Shaping an antibody against a Nocardioides immunity protein

The target is a contact-dependent growth inhibition system immunity protein from Nocardioides, or possibly one domain of it: MNKTPALWNLVGIYFNQDWPEDYGSEEASINAFLEDFARERVELQNELKWILDHFHDEDELAAYLDAQGSEYLPPKELGGYRGWLIRILEQVRSAPA

The starting binder is an antibody Fv: VH: EVQLVQSGAEVKKPGESLRISCKGSGYSFRFFTIEWVRQMPGKGLEWMGDILPDDSDTNYSPSFQGHVTISADKSISTAYLQWSSLKASDTAMYYCARRLPSGYAILQYWGQGTLVTVSS VL: DIVMTQTPLSLPVTPGEPASISCKSSQSLYYSDENDNALTWYLQKPGQSPQLLIYWADNRASGVPDRFSGSGSGTDFTLKISRVEAEDVGVYYCQNNLVYPLTFGQGTKLEIK

Predicted starting complex, target first:
């Protein structure tokens, strides 16, 4: 049973291997998700908080996101996977309902 | 931005074949079901069928099953609607639309339409 | 097939006044797994493709003004426009999103009188 089904939709569809050509940026991918999956916004926030509390090691986060279908390697200079998940959470919380 | 661009207007005779297209851009085409909707001149909207491009899972309205073929080529982000033998009653505007991905056919984005005219 | 019946079919309205459109389904559109109703409203402006207005009976689509609202449950649904503007002219359609085939209502033509 997937603990993070909303995250699975986000990363598997909007951060798949074609995502740079389809969306072009982290912000654009996340905005597209919020438009398409508006009803999963609260679920995604809860899942992100759970992941951030549960995993602290970058290798563990990388393995988890890869298992969710992510094809995006977040830049280490921007905080790696943890930094990426924090940016997603901030954007989702600040987006208009 | 999500766009669905349809092929241009067609003027055909009864008995001719036709394939019209719907090209998606600005999103991951293969993961989103494409719907086809007919609008006869001066009439309302009619759901024809849909396809998920990723696996070609296709559903037809009973009114159109056996009369049209819905297909997709995910490598070029394009869905198709085709007739092997057109009838005058096929004269209509045809729309493609992309659904919301929750599995419910809520038609969020629409193509511009393709006018098909079938006359002698 | 679920039959979707709209009333009225023609709706002349004075600008600034409210408008109300009814959609009745031949079977319940309530979906217990979502605790919600699978009913969608579209607007087709003159010469344009249809556009999404309301989904799940009462959720406004992105960019839709708040003068549009949806309500209802089961078999009886309503679209309301609190103050009609000239840009609201066109044909309004409801659609069953619960079961195939995904039938539309006949349409309600809203006109400025």
């Amino acid at each position: 049973m997937n603990k993070t089904p909303a995250l699975w939709n986000l990363v598997g569809i909007y951060f798949n291997q074609d995502w740079p050509e389809d969306y072009g940026s982290e912000e654009a991918s996340i905005n597209a998700f919020l438009e398409d999956f508006a009803r999963e916004r609260v679920e995604l926030q809860n899942e992100l908080k759970w992941i951030l509390d549960h995993f602290h090691d970058e290798d563990e986060l990388a393995a988890y996101l890869d298992a969710q279908g992510s094809e995006y390697l977040p830049p280490k200079e921007l905080g790696g996977y943890r930094g990426w998940l924090i940016r997603i959470l901030e954007q989702v919380r600040s987006a208009p309902a | 931005e999500v766009q669905l661009v349809q092929s241009g207007a067609e003027v055909k005779k009864p008995g001719e074949s036709l394939r019209i297209s719907c090209k998606g851009s600005g999103y991951s085409f293969r993961f989103f079901t494409i719907e086809w909707v007919r609008q006869m001149p001066g009439k309302g909207l009619e759901w024809m069928g849909d396809i998920l491009p990723d696996d070609s899972d296709t559903n037809y309205s009973p009114s159109f099953q056996g009369h049209v073929t819905i297909s997709a080529d995910k490598s070029i982000s394009t869905a198709y609607l085709q007739w092997s033998s057109l009838k005058a009653s096929d004269t209509a505007m045809y729309y493609c639309a992309r659904r919301l991905p929750s599995g419910y056919a809520i038609l969020q984005y629409w193509g511009q339409g393709t006018l098909v005219t079938v006359s002698s | 097939d679920i039959v979707m019946t709209q009333t009225p079919l023609s709706l002349p309205v004075t600008p600034g006044e409210p408008a109300s459109i009814s959609c009745k389904s031949s079977q319940s559109l309530y979906y217990s797994d979502e605790n919600d109703n699978a009913l969608t409203w579209y607007l087709q402006k003159p010469g344009q493709s249809p556009q999404l207005l309301i989904y799940w009976a009462d959720n406004r689509a992105s960019g839709v003004p708040d003068r549009f609202s949806g309500s209802g449950s089961g078999t009886d649904f309503t679209l309301k426009i609190s103050r009609v503007e000239a840009e609201d002219v066109g044909v309004y359609y409801c659609q069953n999103n619960l079961v195939y085939p995904l039938t539309f209502g006949q349409g309600t033509k809203l006109e400025i009188k």

The site has two parts. On one side, target Ile13, Asn16, Asp22 and Tyr23 meet the antibody's CDR-H1 loop. On the other, target Glu35, Asp36, Phe37 and Arg39 meet CDR-H3 and two VL loops. Antibody residues always carry VH or VL here, and numbering runs sequentially along each chain. Every structure and change in binding below is a prediction, and none is a measurement. Each mutant is made from the running best and compared with it, beginning with the starting design.

Can you predict what VH Y27E with VL E34A does to target engagement? It probably weakens it. VH Tyr27, in CDR-H1, rests against target Tyr23, while VL Glu34, in CDR-L1, only grazes target Arg39. The mutant has no reliable modelled pose, so its contacts are unknown. Trading an aromatic ring for a negative charge near target Asp22 is a plausible cost, though the two substitutions cannot be separated.

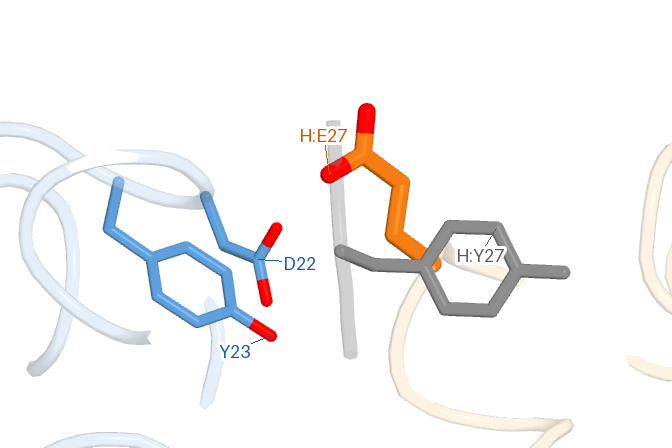
VH Y27E near target Asp22 and Tyr23, with the old side chain in gray, the new one in orange and target residues in blue. These views use one predicted model apiece and draw its polar contacts as dashes; some don't hold up in repeat predictions, and the text doesn't count them.

What are VH Y27M and VH F32V likely to do to binding? They likely diminish it. These CDR-H1 rings lie against target Tyr23 and Ile13, respectively. Methionine and valine are hydrophobic, but neither offers a broad, flat face. The mutant cannot be placed with confidence, so lost packing is only an inference.

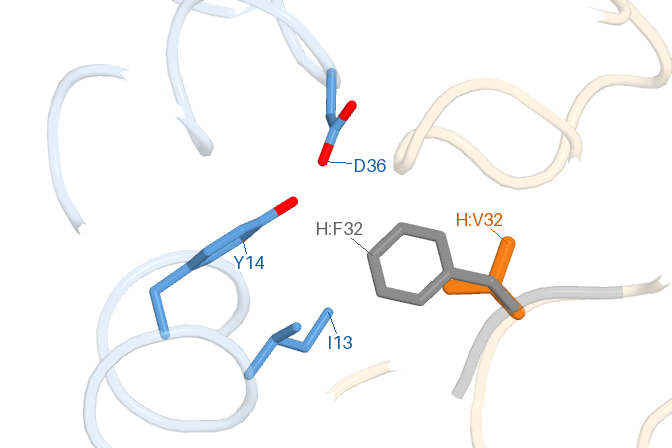
VH F32V laid onto the earlier design's pose, with target Ile13, Tyr14 and Asp36.

Would VH S28Y with VH Y109R hurt the antibody's grip? Yes, it is predicted to weaken binding. VH Ser28, in CDR-H1, hydrogen bonds to target Asn16, Asp22 and the backbone of Ile13, and its own backbone bonds to target Tyr23. Tyrosine may be too bulky for that niche. VH Tyr109, in CDR-H3, only brushes target Glu35 and Asp36, and without a trustworthy pose we cannot tell whether arginine reaches either acid.

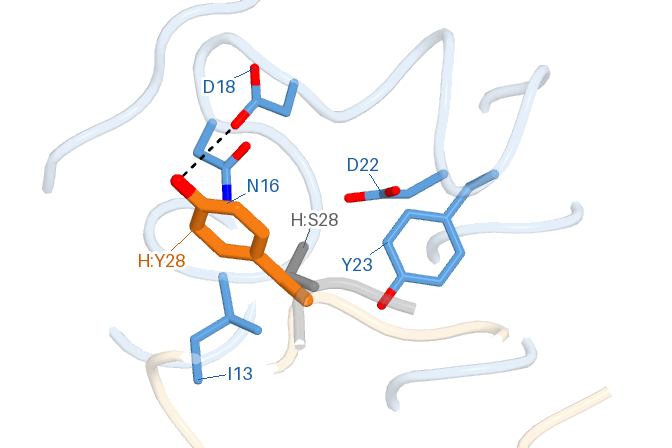
VH S28Y among target Ile13, Asn16, Asp18, Asp22 and Tyr23.

True or false: would VH R98N with VH P101H favor binding over the running best? False; the pair is predicted to disfavor it. In CDR-H3, VH Arg98 forms a salt bridge with target Asp36, and VH Pro101 nestles against target Asp36 and Phe37. The new contacts are uncertain, but asparagine has no charge to offer, and histidine gives up proline's compact, rigid ring. Either could account for the loss.

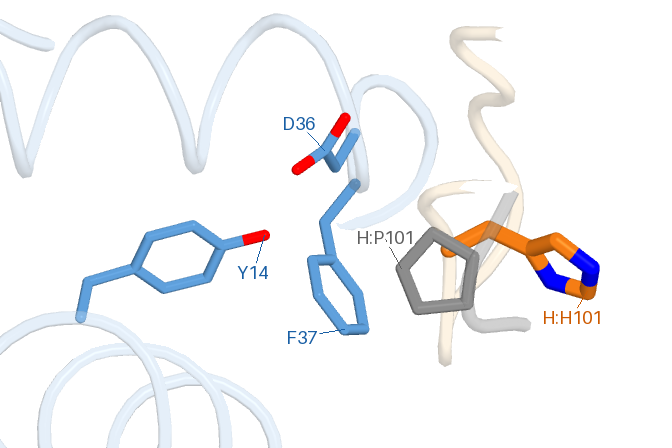
VH P101H laid onto the earlier design's pose, with target Tyr14, Asp36 and Phe37.

Is a mutant with VH F31L and VH R98L going to bind worse? Yes, the prediction is worse. VH Phe31, in CDR-H1, covers target Ile13 and Asn16, and leucine may fill that space less well. Leucine at VH 98 cannot keep the salt bridge to target Asp36. No dependable pose emerges, and although both mutants lacking this arginine fall behind, each carries a second substitution.

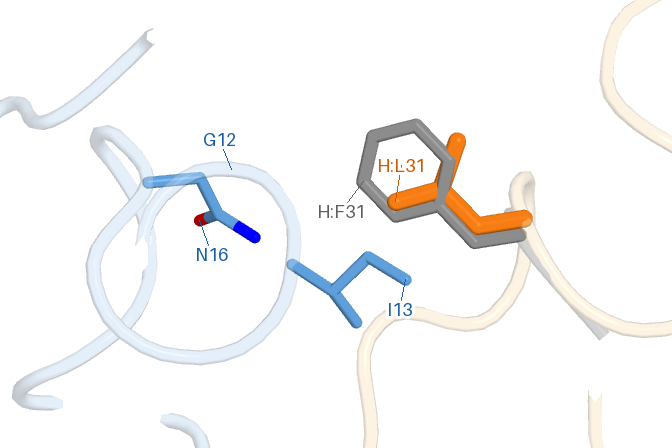
VH F31L laid onto the earlier design's pose, with target Gly12, Ile13 and Asn16.

What consequence would you predict for VH F31K with VL W56Q? Probably weaker engagement. Two rings go at once: VH Phe31 on target Ile13 and Asn16, and VL Trp56, in CDR-L2, on target Arg39. A tryptophan face suits arginine's flat, charged end, and phenylalanine suits the greasy isoleucine. Flexible polar side chains presumably serve both less well, though the mutant's placement is unresolved.

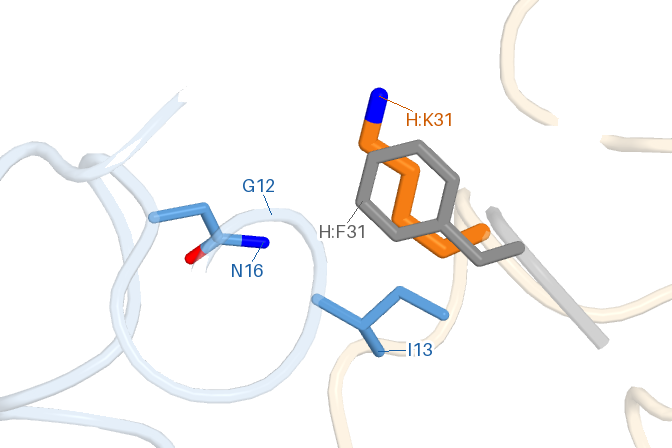
VH F31K beside target Gly12, Ile13 and Asn16.

What is VH P101E with VL S62G likely to do? It is likely to reduce binding. Glutamate puts a negative charge where VH Pro101 meets target Asp36 and Phe37, inviting repulsion. In CDR-L2, VL Ser62 hydrogen bonds to target Glu35, and glycine has no hydroxyl. Both explanations are tentative because the mutant has no convincing pose. The starting design is still the running best.

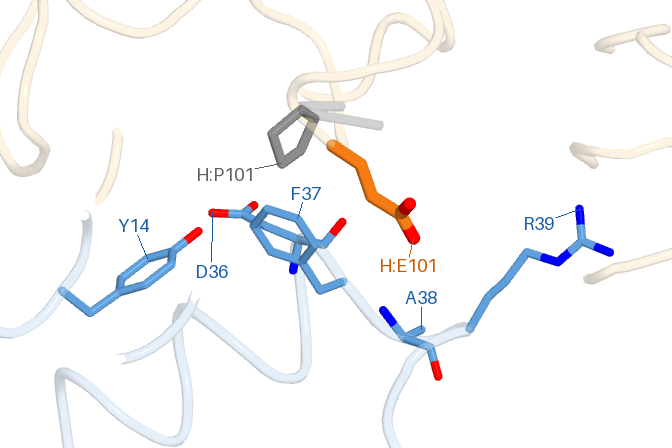
VH P101E laid onto the earlier design's pose, with target Tyr14, Asp36, Phe37, Ala38 and Arg39.

Would VH Q108K with VL N59D loosen the antibody's hold? No, it is predicted to improve it. VH Gln108, in CDR-H3, hydrogen bonds to target Glu35, whereas lysine lies along that residue and forms a salt bridge. VL Asn59, in CDR-L2, has no lasting contact, whereas aspartate pairs with target Arg39. Each new charge meets its opposite, which plausibly explains the gain, although their shares are unknown. Both substitutions are carried forward.

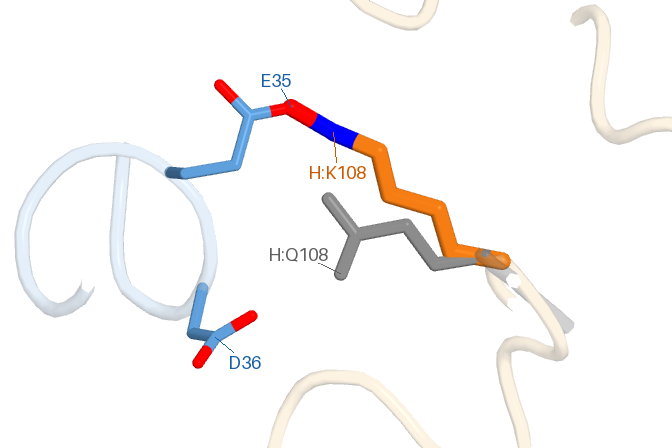
VH Q108K beside target Glu35 and Asp36.

True or false: would VH G26L with VL D59L favor binding? False; predicted binding is about the same. At VH 26, in CDR-H1, leucine skims target Asp22 and Tyr23 just as glycine does. VL Leu59 exchanges the salt bridge with target Arg39 for packing against it, while VH Lys108 trades its packing on target Glu35 for a hydrogen bond to that residue's backbone. The charge at VL 59 therefore seems replaceable, at least in this combination. Neither substitution is kept.

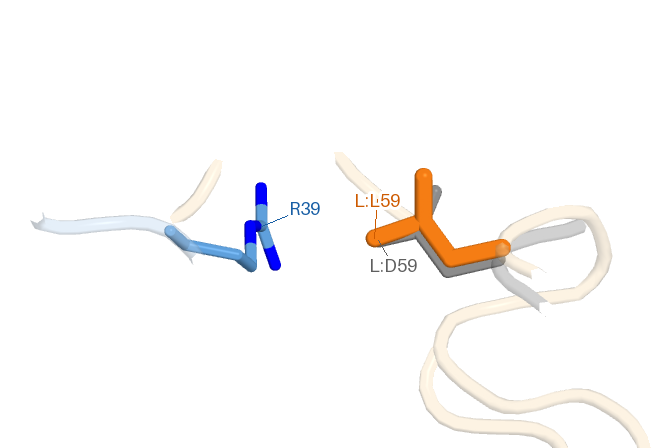
VL D59L beside target Arg39.

Is the VH Y104P mutant going to bind worse? No, it is predicted to bind better. Neither tyrosine nor proline at this CDR-H3 position keeps contact with the target. The differences appear in CDR-H1, where VH Tyr27 settles back against target Tyr23 and VH Phe32 picks up target Tyr14. Proline restricts the backbone, so it may hold CDR-H3 in a shape that seats the neighboring loop better. VH Pro104 joins the running best.

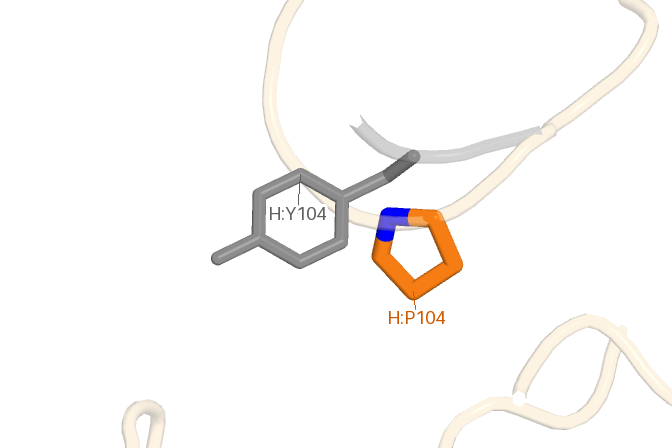
VH Y104P, with no target residue close enough to be drawn.

What would you predict for engagement with VH Y27I and VH F31Y? It is probably far weaker. Isoleucine replaces the ring on target Tyr23 with a short, branched chain, and tyrosine adds a hydroxyl to the ring on target Ile13 and Asn16. With no credible pose, neither can be singled out, but the result suggests that CDR-H1 needs particular shapes as well as hydrophobicity.

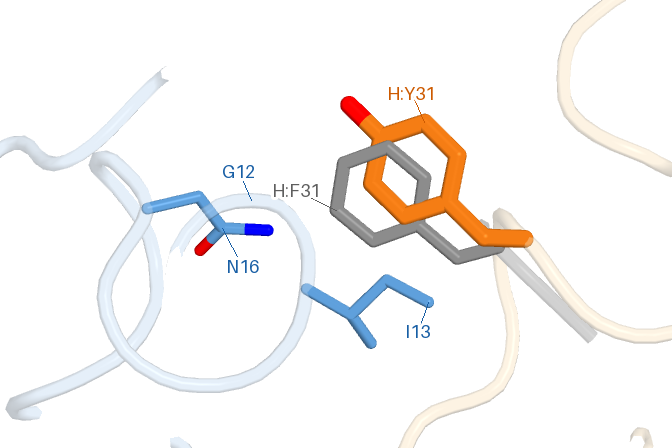
VH F31Y beside target Gly12, Ile13 and Asn16.

What are VH D55N and VH P101A likely to do to binding? They likely weaken it. VH 55, in CDR-H2, has no stable contact before or after. VH Ala101 still touches target Phe37 but loses proline's packing on target Asp36. VH Phe32 leaves target Tyr14 for target Asp36 and Phe37, and VH Phe31 loses target Asn16, although VH Ser28 recovers its bond to the backbone of target Ile13. The smaller alanine may let its neighbors slip into a poorer arrangement. The running best stands.

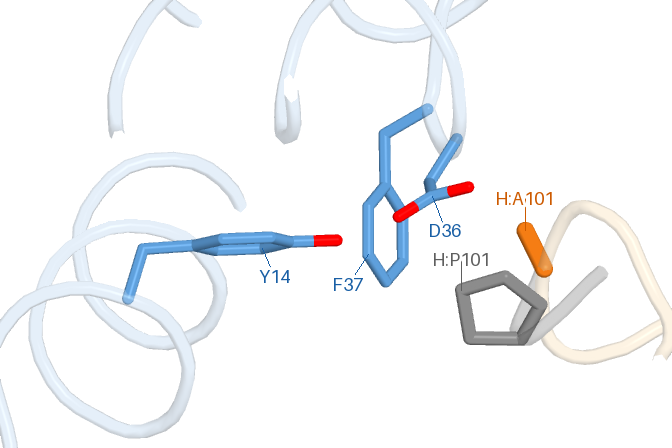
VH P101A beside target Tyr14, Asp36 and Phe37.

Would VH L107F with VL L98Y hurt the grip on the target? No, the modelled grip improves. These positions, in CDR-H3 and CDR-L3, make no consistent target contact in either form. The only contact gained is the hydrogen bond from VH Ser28 to the backbone of target Ile13, which also appears in the previous mutant, so the contacts do not explain the result. The larger rings might brace the loops from within. Both are carried forward.

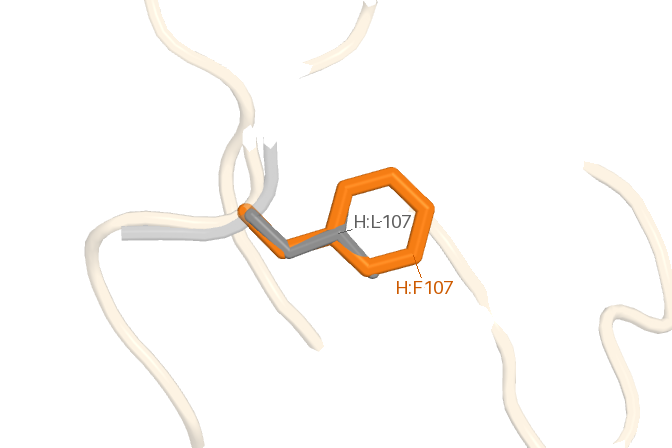
VH L107F, with no target residue near enough to show.

True or false: relative to the running best, would VH P101G with VH P104Y favor binding? False; the pair is predicted to disfavor it strongly. VH Gly101 hardly reaches target Asp36 and Phe37, and the restored VH Tyr104 still has no steady contact. VH Phe32 again shifts from target Tyr14 to target Asp36 and Phe37, and VH Ser28 loses its packing on target Tyr23. Removing both prolines plausibly costs direct contact and loop rigidity together, and both stay in the running best.

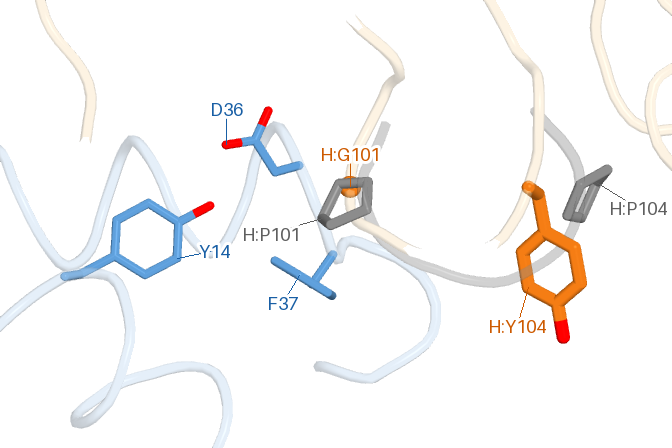
VH P101G and VH P104Y with target Tyr14, Asp36 and Phe37.

Is the VH S102K mutant going to bind worse? No, it is expected to bind about equally. VH Ser102, in CDR-H3, just grazes target Phe37 and Glu40, while lysine packs against both and forms a salt bridge with the glutamate. The cost of ordering a long side chain and stripping water from the charges may cancel that gain. The running best is unchanged.

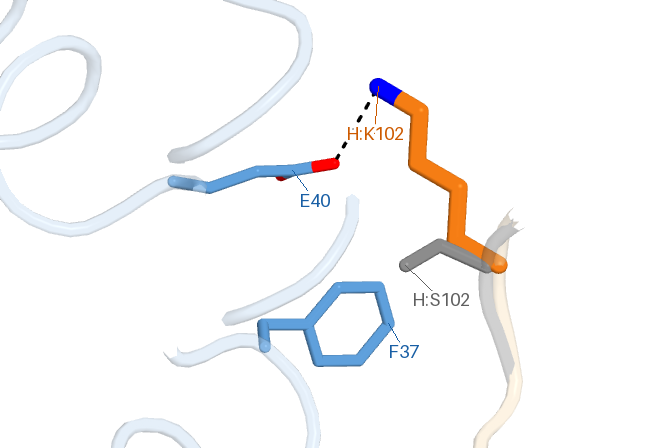
VH S102K beside target Phe37 and Glu40.

What do you predict for target engagement when VH D54G accompanies VH S102K? It is probably stronger. VH Lys102 makes the same contacts with target Phe37 and Glu40, and VH 54, in CDR-H2, has no persistent contact as either residue. Elsewhere, VH Arg30 gains a salt bridge with target Asp18, and VH Ser28 loses its bond to the backbone of target Ile13. Since the lysine alone changes little, VH D54G makes the difference here, perhaps by removing an acid that competes for VH Arg30. Whether it would help without the lysine is untested. Both are kept.

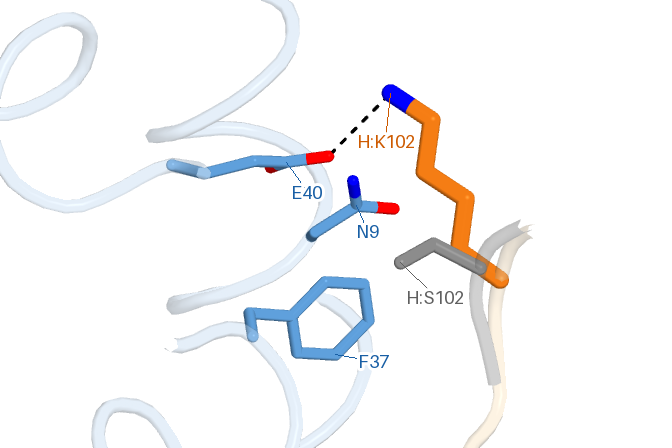
VH S102K with target Asn9, Phe37 and Glu40.

That mutant is the best overall, with a confidently modelled interface and far better predicted binding than the start. It carries VH D54G, S102K, Y104P, L107F and Q108K, along with VL N59D and L98Y.

Its sequence is: VH: EVQLVQSGAEVKKPGESLRISCKGSGYSFRFFTIEWVRQMPGKGLEWMGDILPGDSDTNYSPSFQGHVTISADKSISTAYLQWSSLKASDTAMYYCARRLPKGPAIFKYWGQGTLVTVSS VL: DIVMTQTPLSLPVTPGEPASISCKSSQSLYYSDENDNALTWYLQKPGQSPQLLIYWADDRASGVPDRFSGSGSGTDFTLKISRVEAEDVGVYYCQNNYVYPLTFGQGTKLEIK

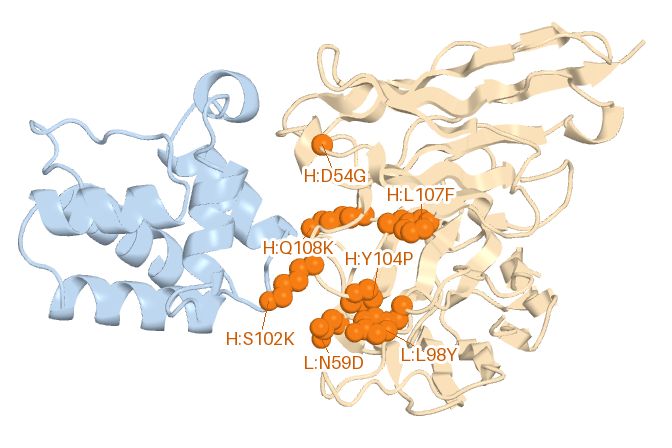
The whole final complex, with the target in pale blue, the antibody in pale orange and side chains that differ from the start as orange spheres.

On one side of this site, the predictions favor aromatic packing: VH Tyr27 on target Tyr23, VH Phe31 on target Ile13 and Asn16, and VH Phe32 on target Ile13 and Tyr14. Among those rings, small, polar VH Ser28 supplies hydrogen bonds, and VH Arg30 reaches target Asp18.

On the other side, they favor matched charges around a compact VH Pro101, which sits on target Asp36 and Phe37. VH Arg98, Lys108 and Lys102 meet target Asp36, Glu35 and Glu40, respectively, and VL Ser62 adds a hydrogen bond to target Glu35. VL Asp36, Asp59 and Trp56 surround target Arg39, though leucine seems tolerable at VL 59. Away from direct contact, the favored design has VH Pro104, VH Gly54 and the pair VH Phe107 and VL Tyr98.

The predictions argue against replacing the CDR-H1 rings, enlarging VH Ser28, neutralizing VH Arg98 or exchanging VH Pro101, with the caution that all these warnings come from double substitutions. They also suggest that an extra salt bridge does not guarantee a gain, and that residues behind the interface deserve attention alongside those that touch the target.